# Side chains at the interface of a minibinder and Tum1

The target was Tum1, a probable 3-mercaptopyruvate sulfurtransferase from Schizosaccharomyces pombe.

Target sequence: MFSVGKKISFILPIKGVLQKLKDNAQKTVLLDATWYLPTDTKNGKKEYLESRLPGAQYFDIDEAKDHKNPLPHMLPPADEFASYVGKLGIDRNTNVIIYDRKGFFSSPRVFWTFKVFGHEHVFLFPNAFNAWKTEGLELETGEPRTPKPVVYEGAKLNKDLVASFDDIVKVIESPDAAGVHIVDARAHERFLGNVPESRPGLASGHIPTSINIPFTETTAAGITAPKPEEDLEKVFSSHGLTDKSVPIITSCGSGVTASVLFAALKECGFKDVRVYDESWSGYGKRANEDSSLLATGP

Starting minibinder, 81 residues: DKTEVEKYILMAYWLFHIAEMYLEAGTYDRALEMVNLALKYAHRAHELSKKYGHTDLAEEAKRLIEEIEKLLQEIEDAMQS

Predicted starting complex, target first:
């Protein structure tokens, strides 16, 4: 009866998803947030149009962005976010459940985007397609429904969830005084600076003072689901992240896998986590022009 | 066994809602597909709940079948207009 500080997880197993759909069907939207690297031959929108969890709408990370910014996947302006999700039938009171076909890859980026704009009723459904098939449940095929547009009120960027380049500079200029951990979700060889970046004009290496936790350390069975919370805490503590009150900024190549770390840290109760939205796509260009911004090696 | 029955009941509720959304949107062929799938899962739940002796779930499944059949009739009526 009495709830005494119980933590409510935003990461839902299939039974939790089905229960939430039953309890609040008219105010719940499933989102397919499937996204692939530009070099991949697969296309998330095309896959969504072929099949989906029943009733799902598609959230296109490459459409819901700041179109005036040349960097990839930058957060859209608040009014453009509101317009975009309103066309999907999502208002401020809608429960949003987000999955992606890889399991736990691009859906955390969309989860973070909703949180950034003040949408609190947002949840993640990892391993969705495998879980659906294992339970013997059918997918929806054929032409998806066009949602009835609604008005989304009150979208406002929460600066407490987003880090800027200036925030990064403040940390590296005074690391002990800042008291902030910068965590890099990229593969270890990219962090070390041992391999060139795929895009021209980006330095090889990492943000000075940052630590490397490749996002795959936080996932199970490849990237299909996050590790259980107990194992996540072991991952973070092995990297010196034990104090849940210390501010953390996550970074990666373009903000997608940094959001995987964001979700994993929040699941473990870390209180102050921001995503550096530019990530290496913006930082690495600056570091190529100014070696004081670049570190290499361990 | 009880978890299996509950799964079908929960899915039937969701598909019922999806069918309602398609009906409201005027996409009657899709609404019909969804409501018939909802009915399939509800009947499966009813049959299994009786087989396993879960009386409360069997009653819930029966009530759900009745609601789904009402929606099926609404869809069919709309298709005739």
């Amino acid at each position: 009866m009495f709830s005494v500080g119980k933590k409510i997880s935003f990461i839902l197993p299939i039974k939790g998803v089905l229960q939430k759909l039953k309890d609040n069907a008219q105010k719940t939207v499933l989102l397919d947030a499937t996204w692939y690297l530009p070099t991949d031959t697969k296309n998330g929108k095309k896959e969504y149009l072929e099949s989906r969890l029943p009733g799902a709408q598609y959230f296109d990370i490459d459409e819901a962005k700041d179109h005036k910014n040349p960097l990839p996947h930058m957060l859209p302006p608040a009014d453009e976010f509101a317009s975009y999700v309103g066309k999907l039938g999502i208002d401020r009171n809608t429960n949003v459940i987000i999955y992606d076909r890889k399991g736990f890859f691009s859906s955390p980026r969309v989860f973070w985007t909703f949180k950034v704009f003040g949408h609190e009723h947002v949840f993640l459904f990892p391993n969705a397609f495998n879980a659906w098939k294992t339970e013997g449940l059918e997918l929806e095929t054929g032409e998806p429904r066009t949602p009835k547009p609604v008005v989304y009120e009150g979208a406002k960027l929460n600066k407490d969830l987003v880090a800027s380049f200036d925030d990064i500079v403040k940390v590296i200029e005074s690391p002990d005084a800042a008291g902030v951990h910068i965590v890099d979700a990229r593969a270890h060889e990219r962090f070390l600076g041992n391999v060139p970046e795929s895009r021209p004009g980006l330095a090889s290496g990492h943000i000075p003072t940052s630590i490397n936790i490749p996002f795959t350390e936080t996932t199970a069975a490849g990237i299909t689901a996050p590790k259980p919370e107990e194992d996540l805490e072991k991952v973070f503590s092995s990297h010196g992240l034990t104090d849940k009150s210390v501010p953390i900024i996550t970074s990666c190549g373009s903000g997608v896998t940094a959001s995987v770390l964001f979700a994993a840290l929040k699941e473990c109760g870390f209180k102050d986590v921001r995503v550096y939205d530019e990530s290496w796509s913006g930082y690495g260009k600056r570091a190529n022009e100014d070696s004081s911004l670049l570190a290499t090696g361990p | 066994d009880k978890t299996e029955v509950e799964k079908y009941i929960l899915m039937a509720y969701w598909l019922f809602h999806i069918a309602e959304m398609y009906l409201e949107a005027g996409t009657y062929d899709r609404a019909l597909e969804m409501v018939n799938l909802a009915l399939k899962y509800a009947h499966r739940a009813h049959e299994l709940s009786k087989k396993y002796g879960h009386t409360d779930l069997a009653e819930e499944a029966k009530r759900l079948i009745e609601e789904i059949e009402k929606l099926l009739q609404e869809i069919e009526d709309a298709m005739q207009s």

Nothing was tested in the laboratory: all structures and all effects on binding were computed.

The site combined a largely nonpolar patch, including target L18, P54, W132 and L137, with a charged loop running from E138 to P147. Binder helix 1 lay across the patch and reached target R145, while helix 2 met the loop's glutamates. Each variant was made from, and compared with, the best design so far, called the incumbent.

## The end of helix 1

The first mutation, A25→R, replaced a binder alanine with no steady target contact. Modelling suggested that it would make the complex far less stable. The binder could not be placed reliably; repulsion from nearby target R145 was one possible cause.

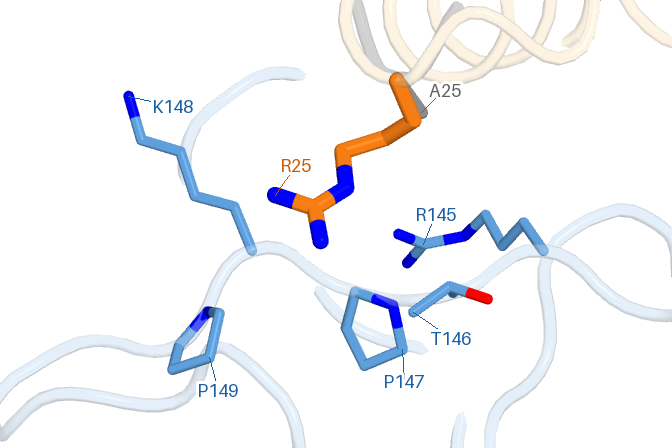
Binder A25→R beside target residues R145 to P149, with the old side chain gray, the new one orange and the target's residues blue. Here and below, any dashes link polar atoms that lie close in one sampled model; the text goes by what most predictions agree on, which may be fewer bonds.

A25→Y put an aromatic ring at the same unengaged position. The binding outlook was likely negative. The tyrosine rested against target T146, P147 and K148 and hydrogen-bonded to the K148 backbone, while binder K7 lost contact with target L137. These contacts did not readily explain the decline.

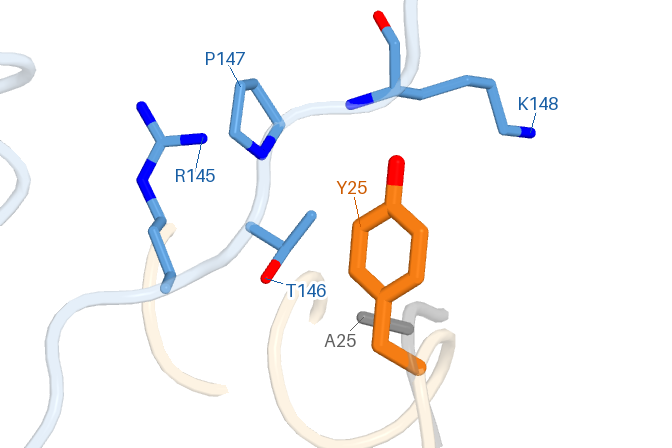
Binder A25→Y with target R145, T146, P147 and K148.

A25→E placed an acid there instead. Adding it was predicted to tighten binding, and this variant became the incumbent. The glutamate formed a salt bridge with target R145, suggesting that complementary charge mattered more here than added bulk.

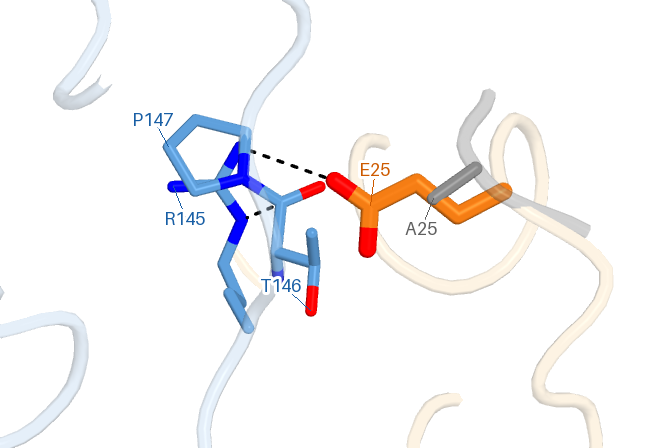
Binder A25→E with target R145, T146 and P147.

## Helix 2 and the target loop

R30→V removed a binder arginine that touched target G142 and hydrogen-bonded to the backbone of T141 and E143. The model suggested that this greatly hindered recognition, and it found no dependable binding position. A short, nonpolar valine presumably could not replace those hydrogen bonds.

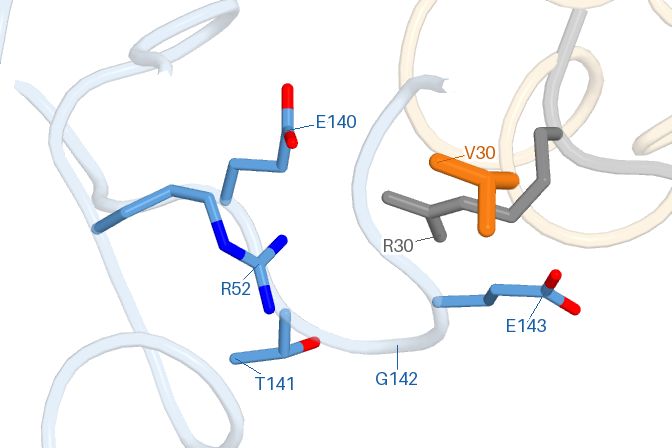
Binder R30→V with target R52 and E140 to E143.

## The nonpolar patch

M11→I altered a binder residue that lay against target P54, W132 and L137. The complex was predicted to be more stable, and I11 joined E25 in the incumbent. Isoleucine kept W132 and L137 but exchanged P54 for L18, and binder Y41 gained a hydrogen bond to the backbone of target G136. The branched, less flexible side chain may have fitted the patch more snugly.

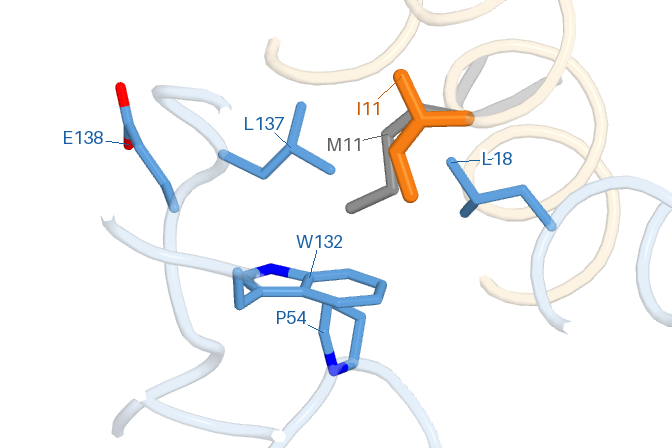
Binder M11→I with target L18, P54, W132, L137 and E138.

## Along helix 1 and into the binder loop

M21→E changed a binder methionine that leaned on target R145. The predicted outlook for binding was negative. Glutamate kept the contact and added a salt bridge to R145. Since binder E25 already paired with that arginine, a second acid may not have repaid the cost of shedding water.

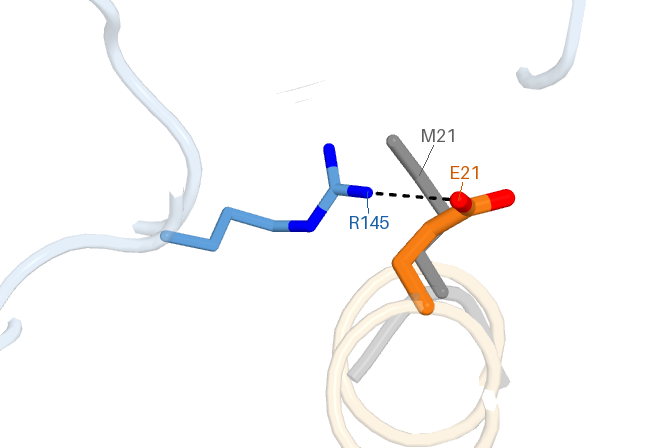
Binder M21→E beside target R145.

M21→D replaced the same methionine with a shorter acid. This was expected to make binding far weaker. Aspartate also bridged to target R145, but binder Y22 lost its hydrogen bond to the R145 backbone, and binder I18 shifted from target G55 to P54. Accommodating the short, charged side chain may have disturbed its neighbours.

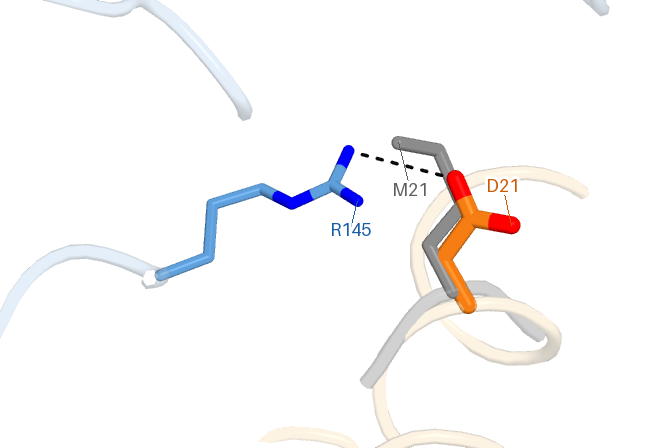
Binder M21→D beside target R145.

The next variant combined Y13→D and T27→Q. Binder Y13 had rested on target K22, whereas T27, in the binder loop, had no steady partner. The model suggested that the pair severely hindered recognition. D13 only grazed K22, and Q27 only brushed target E143 to T146. Binder W14 and H17 also lost their hydrogen bonds to the backbone of target P54 and A25, respectively. Losing the tyrosine may have unsettled helix 1, but neither mutation was tested alone.

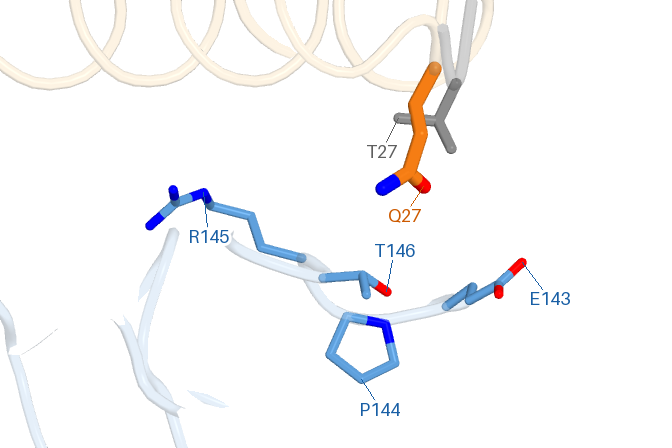
Binder T27→Q with target E143, P144, R145 and T146.

M21→Q offered target R145 a neutral amide in place of methionine. The complex was predicted to be about as stable as before, and the incumbent kept M21. Glutamine preserved the contact with R145, which suggested that the acids had suffered from their charge more than from polarity.

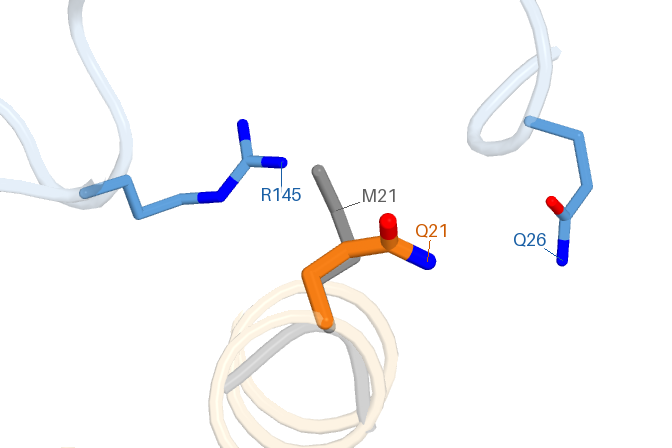
Binder M21→Q with target Q26 and R145.

W14→L and I18→M came together. Binder W14 had contacted target L21, A25 and L30 and hydrogen-bonded to the P54 backbone, while binder I18 touched target G55. The computed outlook was strongly negative, and no reliable arrangement of the complex emerged. Leucine lacks both the broad ring and the ring NH of tryptophan, a plausible cause, although I18→M may have contributed.

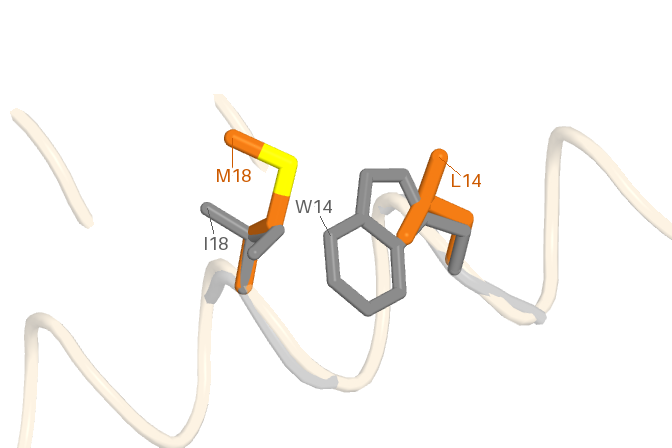
Binder W14→L and I18→M, with the old binder laid onto the new pose.

K2→L and T27→K changed two binder residues without steady target contacts. Adding both was predicted to tighten binding, and both entered the incumbent. L2 remained unengaged, but K27 formed a salt bridge with target E143 and hydrogen bonds to T146 and the P144 backbone. Binder E25 also settled against target R145 and T146, hydrogen-bonding to the latter's backbone. The lysine seemed the likelier contributor, though no variant isolated it.

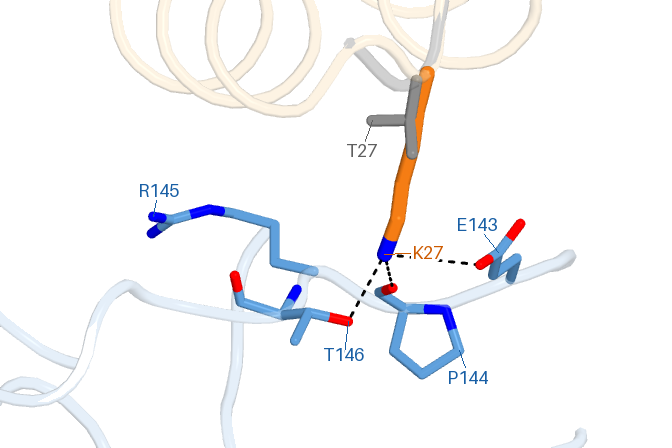
Binder T27→K with target E143, P144, R145 and T146.

## Polar contacts with the target loop

E25→D shortened the binder acid that now held target R145 and T146. The model suggested poorer recognition. Aspartate kept the salt bridge but lost the packing and the backbone hydrogen bond, and binder Y22 lost contacts with target E140 and E143. Reach apparently mattered alongside charge.

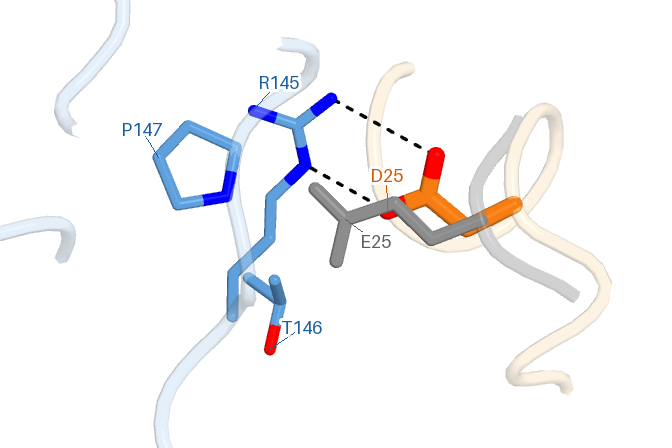
Binder E25→D with target R145, T146 and P147.

R30→N replaced the binder arginine that, despite lying near target R52, paired with target E140 and bonded to the T141 and E143 backbone. With this mutation, the complex was expected to be less stable. Asparagine retained only the hydrogen bond to E143. That partial substitution may explain why it cost less than valine had in an earlier incumbent.

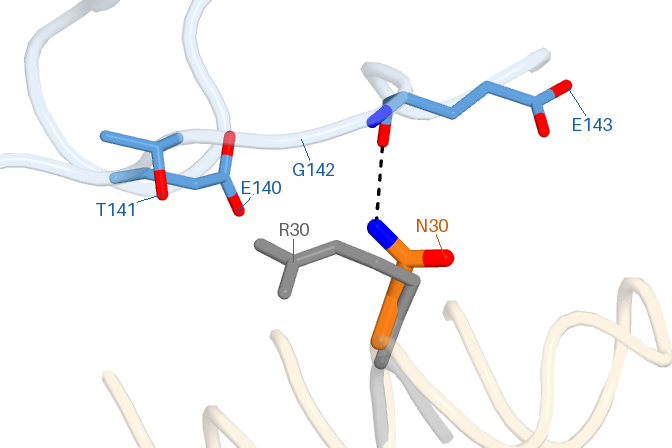
Binder R30→N with target E140, T141, G142 and E143.

E25→L made the binder's partner for target R145 and T146 nonpolar. The predicted outlook was strongly negative. The binder adopted a different pose, in which L25 merely grazed target E217. Lost charge alone seemed an incomplete explanation, since alanine had supported the original pose; leucine's nonpolar bulk may also have suited this loop poorly.

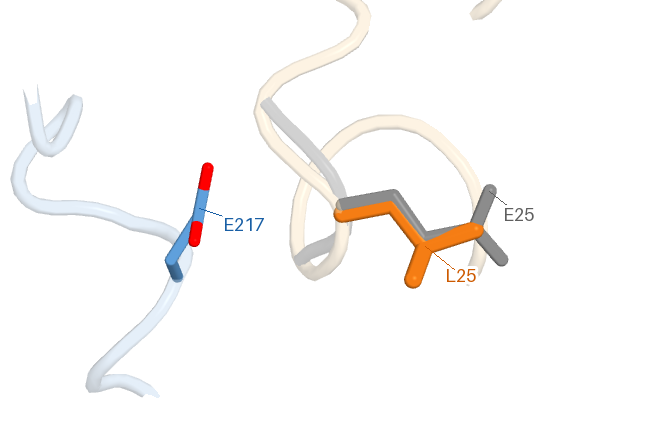
Binder E25→L near target E217, with the old binder laid onto the new pose.

## What the target wants from a binder

The best design carried K2→L, M11→I, A25→E and T27→K. It was predicted to bind far better than the start, with a confidently modelled interface.

Final sequence: DLTEVEKYILIAYWLFHIAEMYLEEGKYDRALEMVNLALKYAHRAHELSKKYGHTDLAEEAKRLIEEIEKLLQEIEDAMQS

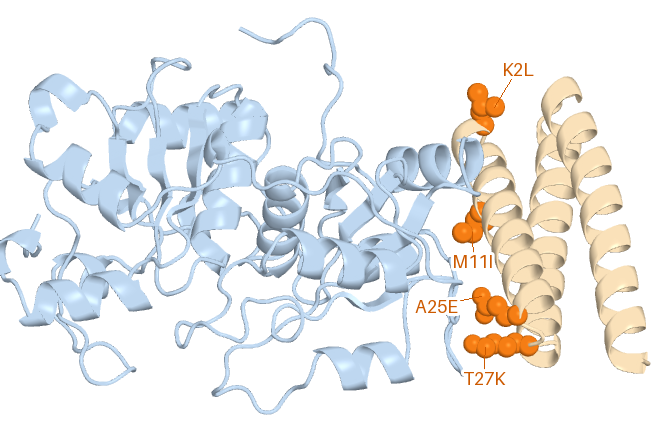
The final complex, with the target pale blue, the binder pale orange and the side chains that differ from the start as orange spheres.

At the nonpolar patch, the predictions favored branched isoleucine over methionine at binder position 11. They also favored keeping Y13, W14 and I18, although those were changed only in double mutants. Binder K7, L10, H17, Y22, K40 and Y41 made further contacts but were never varied.

Along the target loop, the predictions favored long, charged binder side chains that reached both an opposite charge and the backbone: E25 for target R145, R30 for target E140 and, probably, K27 for target E143. Position 21 did best uncharged, as methionine or glutamine. The choices to avoid were acids at 21, valine or asparagine at 30, and arginine, tyrosine, leucine or the shorter aspartate at 25. A new salt bridge did not by itself ensure better predicted binding.